The target was an acyl carrier protein from Pseudomonas fluorescens, with the sequence: MSGRGLMTRELIQKRVITVLGSHDKIPPEKLTLDSHFANDLGLNSLDVVEVMLAMEDEFGFEISDADAERLMCPSDIVQYIYDKEDIF

The starting binder was a nanobody, numbered sequentially along its chain: EVQLVESGGGLVQAGGSLRLSCAASGFTFPPLFMTWYRQAPGKEREWVAAILLSGSTEYADSVKGRFTISRDNSKNTVYLQMNSLKPEDTAVYYCNVLGRGSGVPLSDYWGQGTQVTVSS

Predicted complex (target, then binder):
């Protein structure tokens, strides 16, 4: 993704939602920034792993298992990515 | 084919109101993320407001309390109700839709823009 300037929270939100909206088990009409992956969107443990791997691919970094366990909804992922992009 | 049709721009006096519309068609699913951006002369395009398929909304601080984004999912149309308009709201307003057309991945689509001019 060379050539991108400073990534805003809004751009991160769009990319996160794009990745999630592409997942065949996520109902798009239930997808909000605060939808709990398991409780609201119905994802099992393997689905959540697939989501985290897709995020790594989209944003080009690895998410540790410890960090992934704390990311329960799209806004958690957005904040996590925002904090990483803000450092660099 | 995916199409975005914007309308509602124009010239208005400060303190007035306008309602922008963007009708989206050609998507295989209802658009997930519908957004308004604006770009004033000599400035970078800035985000204004967004609405998700679920109805969840976000606003830029500069427009909170004055602008309201809404959508009609049966028509795949997003609206921006702009009240208490100020000269600094003068810009070309762009509709952006995050969606999926036939045979393509989820992508961003942009309208051509509609001019909003607020005179003092």
């Amino acid at each position: 993704m060379s050539g991108r300037g400073l990534m805003t929270r809004e751009l991160i939100q769009k990319r996160v939602i794009t990745v999630l909206g592409s997942h065949d088990k996520i109902p798009p009409e239930k997808l909000t920034l605060d939808s709990h992956f398991a409780n609201d969107l119905g994802l099992n443990s393997l689905d959540v792993v697939e989501v985290m791997l897709a995020m790594e691919d989209e944003f080009g970094f690895e998410i540790s298992d410890a960090d992934a366990e704390r990311l329960m909804c799209p806004s958690d992922i957005v904040q996590y990515i925002y904090d990483k992009e803000d450092i660099f | 084919e995916v199409q975005l049709v914007e309308s509602g721009g124009g010239l208005v006096q400060a303190g007035g109101s306008l309602r922008l519309s963007c009708a989206a068609s050609g998507f295989t699913f209802p658009p997930l993320f519908m957004t308004w951006y604006r770009q004033a002369p000599g400035k970078e395009r800035e985000w204004v407001a967004a609405i998700l398929l679920s109805g969840s909304t976000e606003y830029a601080d500069s427009v909170k309390g004055r602008f309201t984004i809404s959508r009609d999912n049966s028509k795949n149309t997003v609206y921006l109700q702009m009240n208490s308009l100020k000269p600094e709201d003068t810009a070309v307003y762009y509709c952006n839709v995050l969606g999926r057309g036939s045979g393509v991945p989820l992508s961003d689509y942009w309208g051509q823009g509609t001019q909003v001019t607020v005179s003092s």

The target site comprised helical residues Glu10, Gln13, Lys14, Ile17, Thr18, Gly21, Ser22, Pro28, Glu29 and Lys30, and loop residues Leu31, Thr32 and Leu33. All structures and binding outcomes described here were computed rather than measured. The starting nanobody could not be placed reliably on the target.

## Round 1: positions 54 and 98

The Ser54Ala/Leu98Val substitutions enhanced predicted affinity for the target. A defined complex emerged, with Val98 in CDR3 against target Lys14 and Thr18, and Ala54 in CDR2 grazing target Glu29, Leu31 and Thr32. Smaller side chains may have allowed a closer approach, although neither could be credited alone. This variant became the current lead.

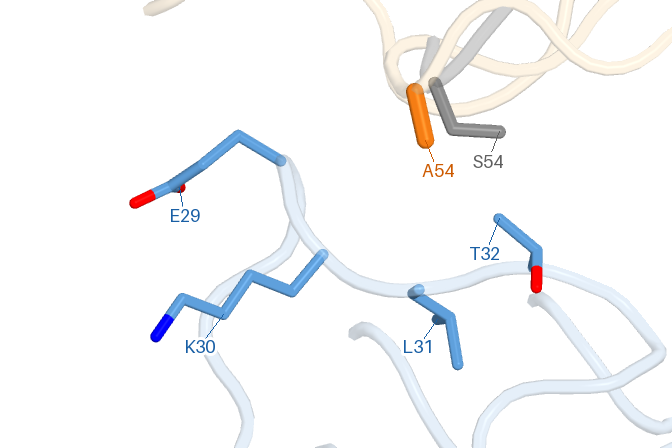
Ser54Ala near target Glu29, Lys30, Leu31 and Thr32, with the old side chain gray, the new one orange and target residues blue. In every panel, a dashed line is a polar contact in that particular model; some don't hold up in repeat predictions, and the text doesn't count them.

## Round 2: position 32

For Leu32Arg, the result was a large deterioration in predicted binding. Leu32 in CDR1 had rested against target Ile17, and the variant had no dependable placement. A long, charged side chain probably suited this hydrophobic contact poorly.

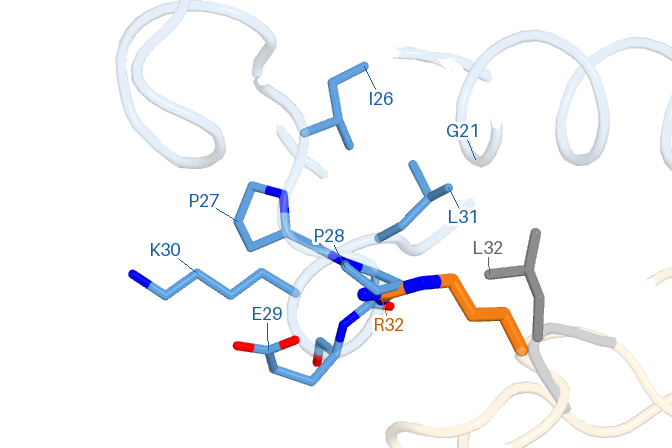
Leu32Arg overlaid on the earlier pose, near target Gly21, Pro28 and Leu31.

## Round 3: positions 54 and 96

Modelled binding after Ala54Thr/Asn96Asp deteriorated. Asn96 in CDR3 had hydrogen-bonded to target Lys14, while Ala54 had lightly touched the target loop. Aspartate might have been expected to pair with lysine, yet no reliable complex formed. Branched threonine may have crowded the loop, but the two effects were not separated.

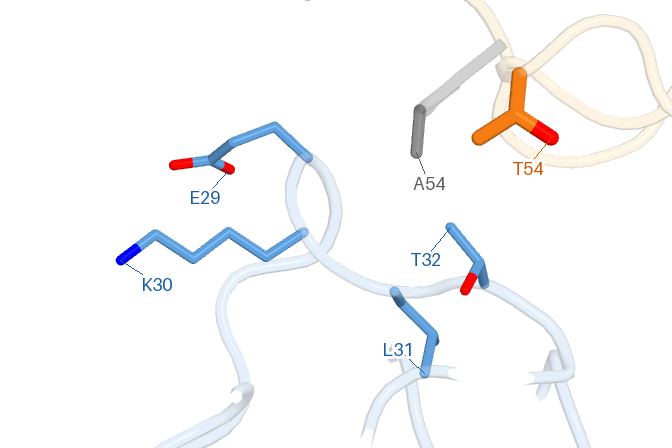
Ala54Thr beside target Glu29, Lys30, Leu31 and Thr32.

## Round 4: positions 29, 52 and 53

The binder bearing Phe29Ile/Leu52Phe/Leu53Phe was predicted to adhere far less well than the current lead. Phe29 in CDR1 had contacted target Pro28; in CDR2, Leu52 had met target Ile17, and Leu53 target Pro28 and Glu29. The placement became uncertain although all three positions stayed hydrophobic, suggesting that shape mattered.

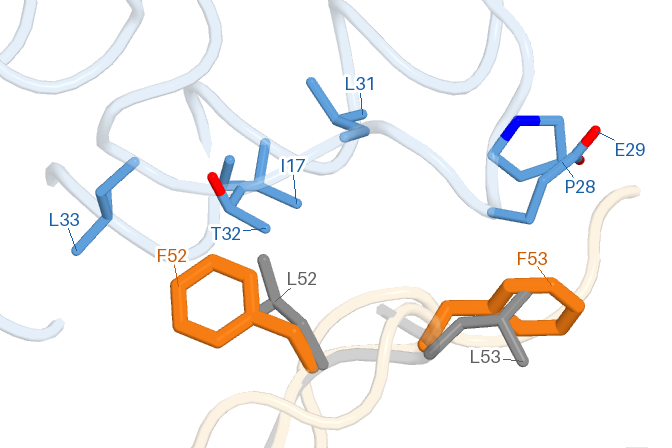
Leu52Phe and Leu53Phe near target Ile17, Pro28 and Glu29.

## Round 5: position 96

In predicted binding, the Asn96His variant was severely impaired and lacked a convincing orientation. The bulkier imidazole presumably could not reproduce the geometry of the hydrogen bond between asparagine and target Lys14.

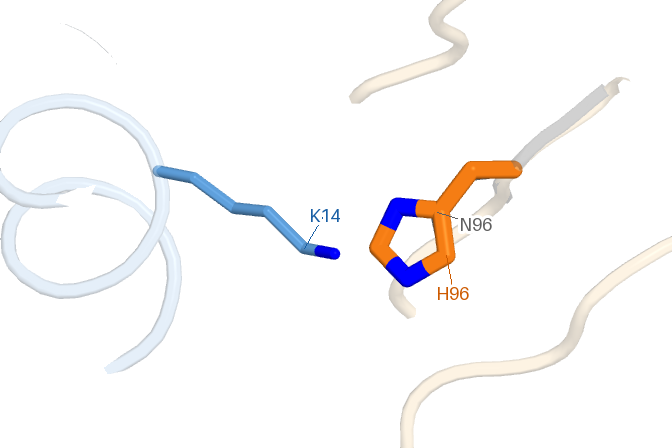
Asn96His overlaid on the earlier pose, beside target Lys14.

## Round 6: positions 32, 98 and 100

Relative to the current lead, Leu32Tyr/Val98Pro/Arg100Asn greatly lowered computed affinity. Leu32 had contacted target Ile17, Val98 target Lys14 and Thr18, and Arg100 in CDR3 had skimmed target Gly21 and Ser22. Tyrosine's bulk or proline's backbone constraint could explain why no clear complex remained.

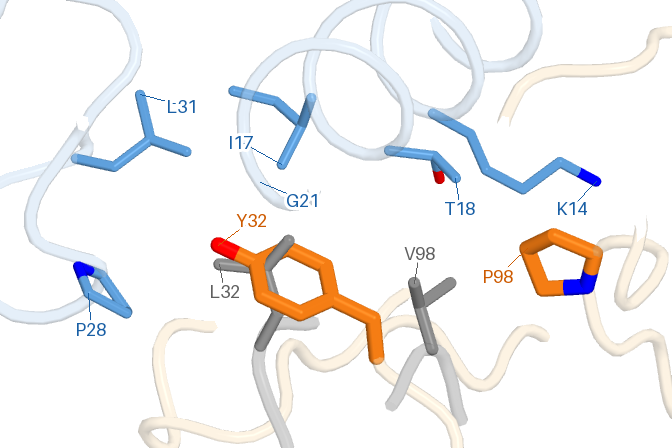
Leu32Tyr and Val98Pro near target Lys14, Ile17, Thr18 and Pro28.

## Round 7: positions 52 and 98

The Leu52Trp/Val98Asp substitutions sharply reduced predicted affinity. They placed a large indole where leucine had met target Ile17, and a carboxylate where valine had met target Lys14 and Thr18. Either could have disturbed nonpolar packing, and the variant could not be positioned reliably.

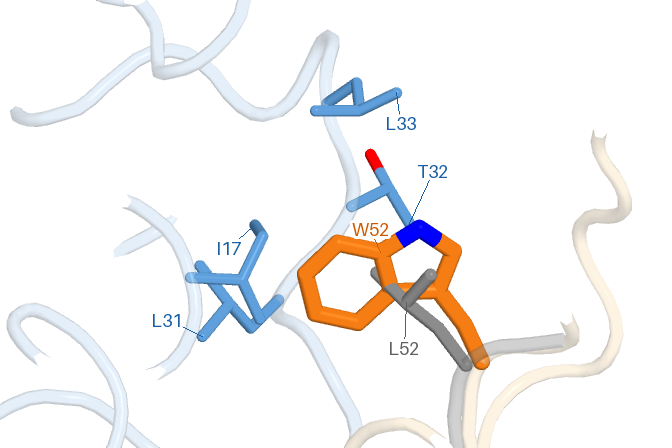
Leu52Trp overlaid on the earlier pose, near target Ile17, Leu31, Thr32 and Leu33.

## Round 8: positions 33 and 98

The finding for Phe33Trp/Val98Ser was that modelled binding deteriorated greatly. Phe33 in CDR1 and Val98 had both lain against target Lys14, and the new complex was ill defined. Tryptophan may have been too wide, or serine too small and polar to cover the lysine's aliphatic stem.

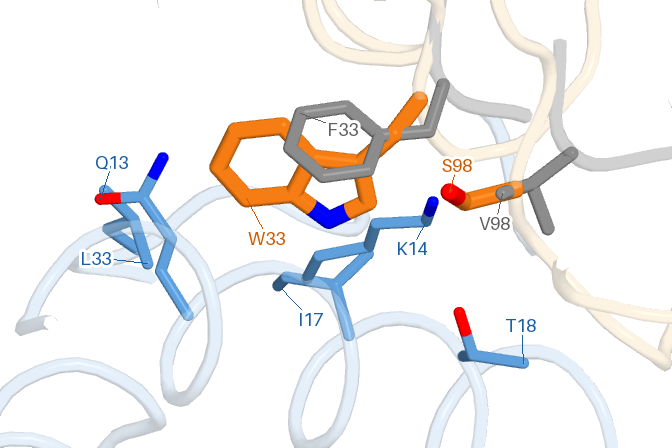
Phe33Trp and Val98Ser overlaid on the earlier pose, near target Gln13, Lys14, Ile17 and Thr18.

## Round 9: position 33

Predicted binding after Phe33Tyr improved greatly. Phenylalanine had contacted target Lys14; tyrosine retained that contact, also lay against target Gln13 and Ile17, and hydrogen-bonded to Gln13. The added hydroxyl probably anchored the ring while preserving its nonpolar face. This variant became the current lead.

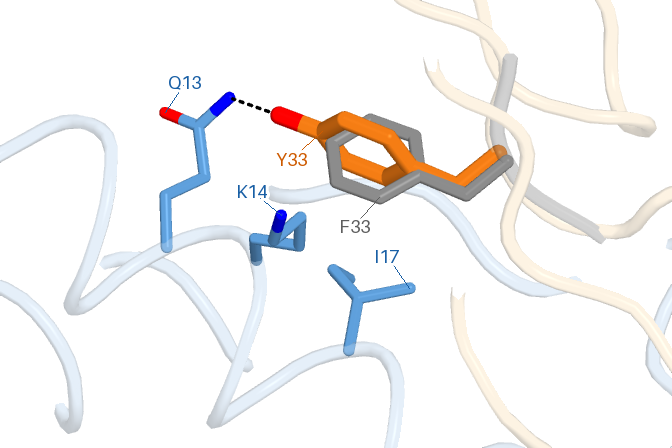
Phe33Tyr beside target Gln13, Lys14 and Ile17.

## Round 10: positions 35, 58 and 100

The binder bearing Thr35Ile/Glu58Phe/Arg100Pro was expected to hold the target better than the current lead. In CDR1, Ile35 reached target Lys14, whereas threonine had made no consistent contact. In CDR2, Phe58 met target Leu33 as glutamate had, but offered a more hydrophobic surface. Pro100 gave up arginine's marginal contacts, and the binder's unchanged Asp108 now touched target Lys14. The gain plausibly reflected better nonpolar packing, and all three substitutions were carried forward.

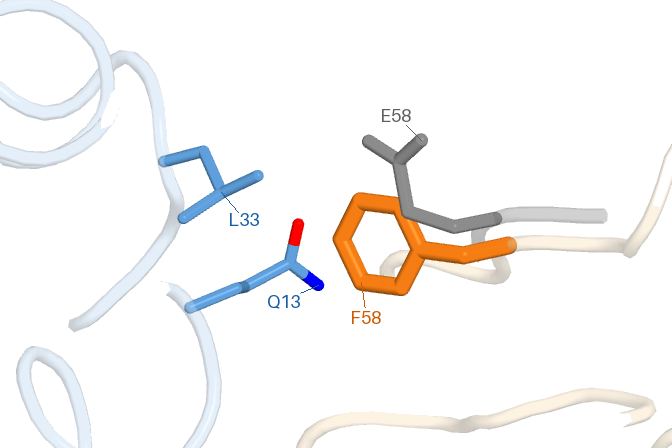
Glu58Phe near target Gln13 and Leu33.

## Round 11: position 33

In modelled binding, the Tyr33Thr variant was heavily impaired, with no trustworthy placement. Threonine retained a hydroxyl, but was probably too short to reach target Gln13 or to replace the ring against target Lys14 and Ile17.

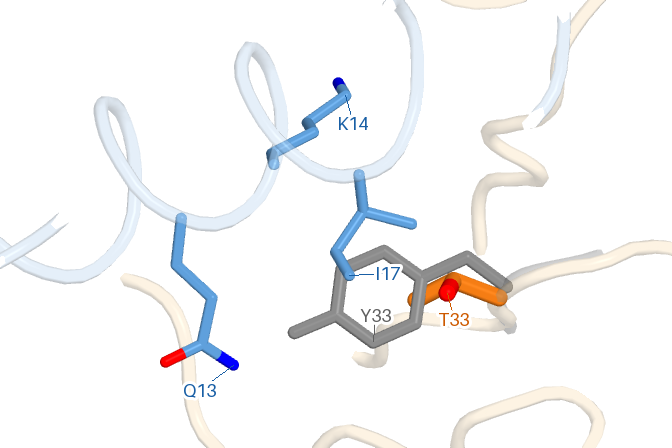
Tyr33Thr overlaid on the earlier pose, near target Gln13, Lys14 and Ile17.

## Round 12: position 58

With the current lead as the baseline, the reversion Phe58Glu lowered predicted affinity. Glutamate still contacted target Leu33, but the binder lost the Tyr33 hydrogen bond to target Gln13 and the Asp108 contact with target Lys14. This isolated a contribution from Phe58, whose ring may have steadied the wider interface.

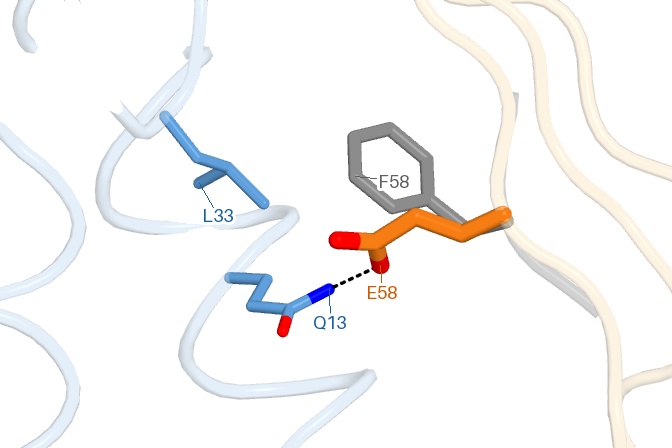
Phe58Glu near target Gln13 and Leu33.

## Round 13: positions 56, 58 and 98

The Ser56Gly/Phe58Ile/Val98Thr substitutions greatly reduced computed affinity. Gly56 in CDR2 lost serine's faint contact with target Thr32, Ile58 still met target Leu33, and Thr98 kept target Thr18 but not Lys14. Elsewhere, the binder's Ala54 settled against target Lys30, but Tyr33 lost both its hydrogen bond and its contact with target Ile17, and Asp108 left target Lys14. The binder appeared to have loosened its grip on the helix.

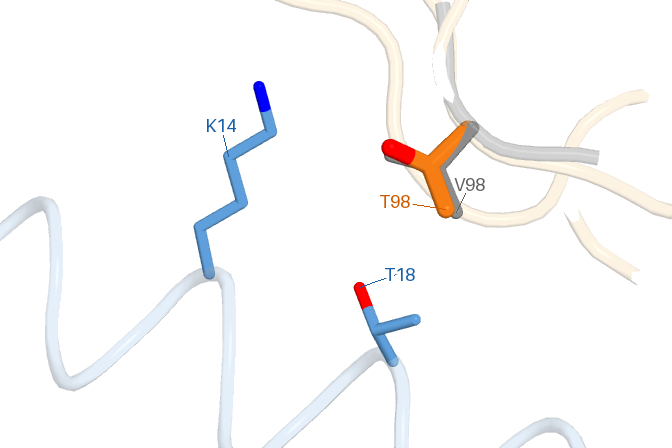
Val98Thr beside target Lys14 and Thr18.

## Round 14: positions 52, 56 and 98

For Leu52Tyr/Ser56Phe/Val98Gln, the outcome was a steep decline in predicted binding. Leu52 had fitted against target Ile17 and Thr32, Ser56 had brushed target Thr32, and Val98 had contacted target Lys14 and Thr18. All three replacements were larger, so crowding may explain the absence of a well-defined complex.

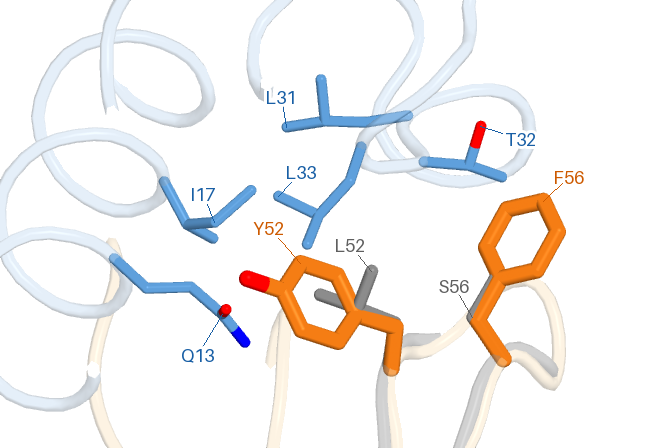
Leu52Tyr and Ser56Phe overlaid on the earlier pose, near target Ile17, Thr32 and Leu33.

## Round 15: position 54

Computed binding after Ala54Arg deteriorated severely, and the orientation became uncertain. Alanine had lain just within reach of target Glu29, Lys30, Leu31 and Thr32. Although arginine could in principle pair with Glu29, it probably lacked room, and target Lys30 may have repelled it.

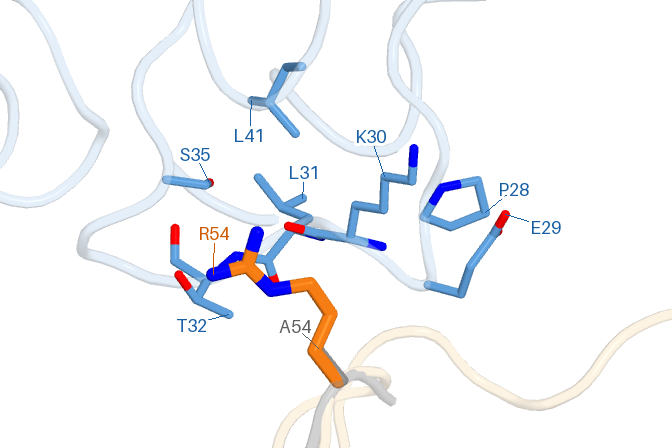
Ala54Arg overlaid on the earlier pose, near target Glu29, Lys30, Leu31 and Thr32.

## Round 16: position 33

The binder bearing Tyr33Glu was predicted to adhere much more weakly than the current lead. Glutamate only grazed target Gln13, Lys14 and Ile17, and the hydrogen bond disappeared. A negative charge near the lysine apparently could not replace the aromatic surface.

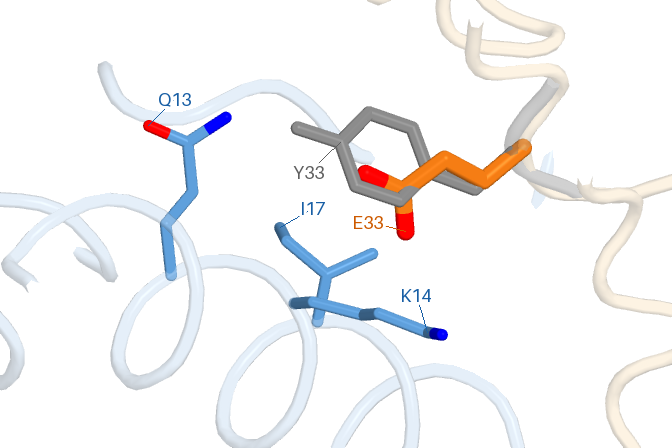
Tyr33Glu beside target Gln13, Lys14 and Ile17.

## Round 17: positions 29, 35 and 52

In predicted binding, the Phe29Ile/Ile35Asp/Leu52Tyr variant was greatly impaired and could not be placed with confidence. The original residues had contacted target Pro28, Lys14, and Ile17 with Thr32, respectively. A lost ring, a partly buried charge or added bulk could each have contributed.

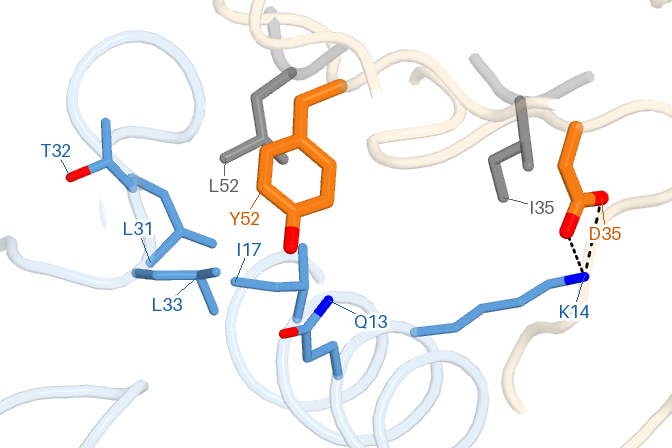
Leu52Tyr and Ile35Asp near target Lys14, Ile17 and Thr32.

## Round 18: position 52

Against the current lead, Leu52Lys sharply lowered modelled affinity, leaving no reliable complex. Lysine introduced a charge where leucine had met target Ile17 and Thr32. Together with the aromatic replacements, which were tested only in combinations, this suggested a need for a moderately sized hydrophobic residue.

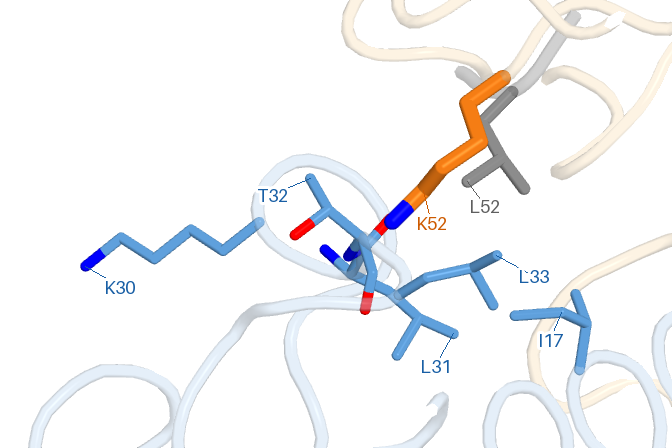
Leu52Lys overlaid on the earlier pose, near target Ile17, Leu31 and Thr32.

## Round 19: positions 54 and 106

The Ala54Thr/Leu106Glu substitutions greatly reduced predicted affinity, and the placement became unclear. Leu106 in CDR3 had covered target Thr18 and Gly21, a patch offering no charged partner for glutamate. Threonine may also have crowded the target loop beside position 54, so the cause remained unresolved.

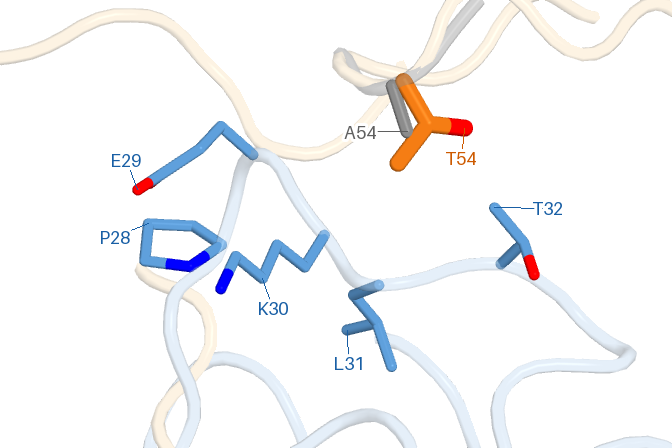
Ala54Thr overlaid on the earlier pose, near target Glu29, Lys30, Leu31 and Thr32.

## The resulting design and the target's preferences

The best design came from round 10 and carried Phe33Tyr/Thr35Ile/Ser54Ala/Glu58Phe/Leu98Val/Arg100Pro. It had a confidently modelled interface and was predicted to bind far better than the starting nanobody.

Its sequence was: EVQLVESGGGLVQAGGSLRLSCAASGFTFPPLYMIWYRQAPGKEREWVAAILLAGSTFYADSVKGRFTISRDNSKNTVYLQMNSLKPEDTAVYYCNVVGPGSGVPLSDYWGQGTQVTVSS

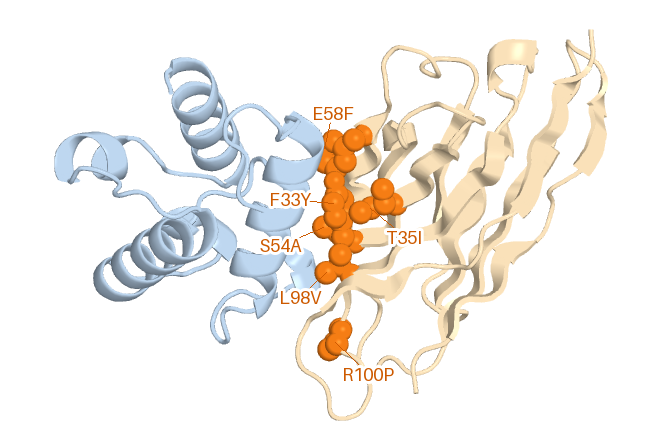
The whole final complex, with the target pale blue, the binder pale orange and side chains differing from the start as orange spheres.

The predictions favored enclosing target Lys14 with the binder's nonpolar Ile35 and Val98 and the Tyr33 ring, supplemented by a hydrogen bond from Asn96 and a salt bridge from Asp108. Tyrosine was clearly preferred at binder position 33, where it also covered target Ile17 and hydrogen-bonded to target Gln13. Leucines at binder positions 32 and 52 completed the packing around Ile17, and phenylalanine was favored over glutamate at position 58, opposite target Leu33.

Around this core, the binder's Phe29 and Leu53 met target Pro28, Leu106 covered target Thr18 and Gly21, and framework Trp47 contacted target Glu10, although none of these was varied alone. Small alanine suited binder position 54, beside the target loop.

The predictions argued against charged residues at binder positions 32, 33, 52 and 54, against losing the ring at 33, and against histidine at 96. Less directly, the combined substitutions disfavored aromatic bulk at 52 and polar residues at 98. Overall, they favored closely fitting hydrophobic side chains with a few well-placed polar contacts to target Gln13 and Lys14.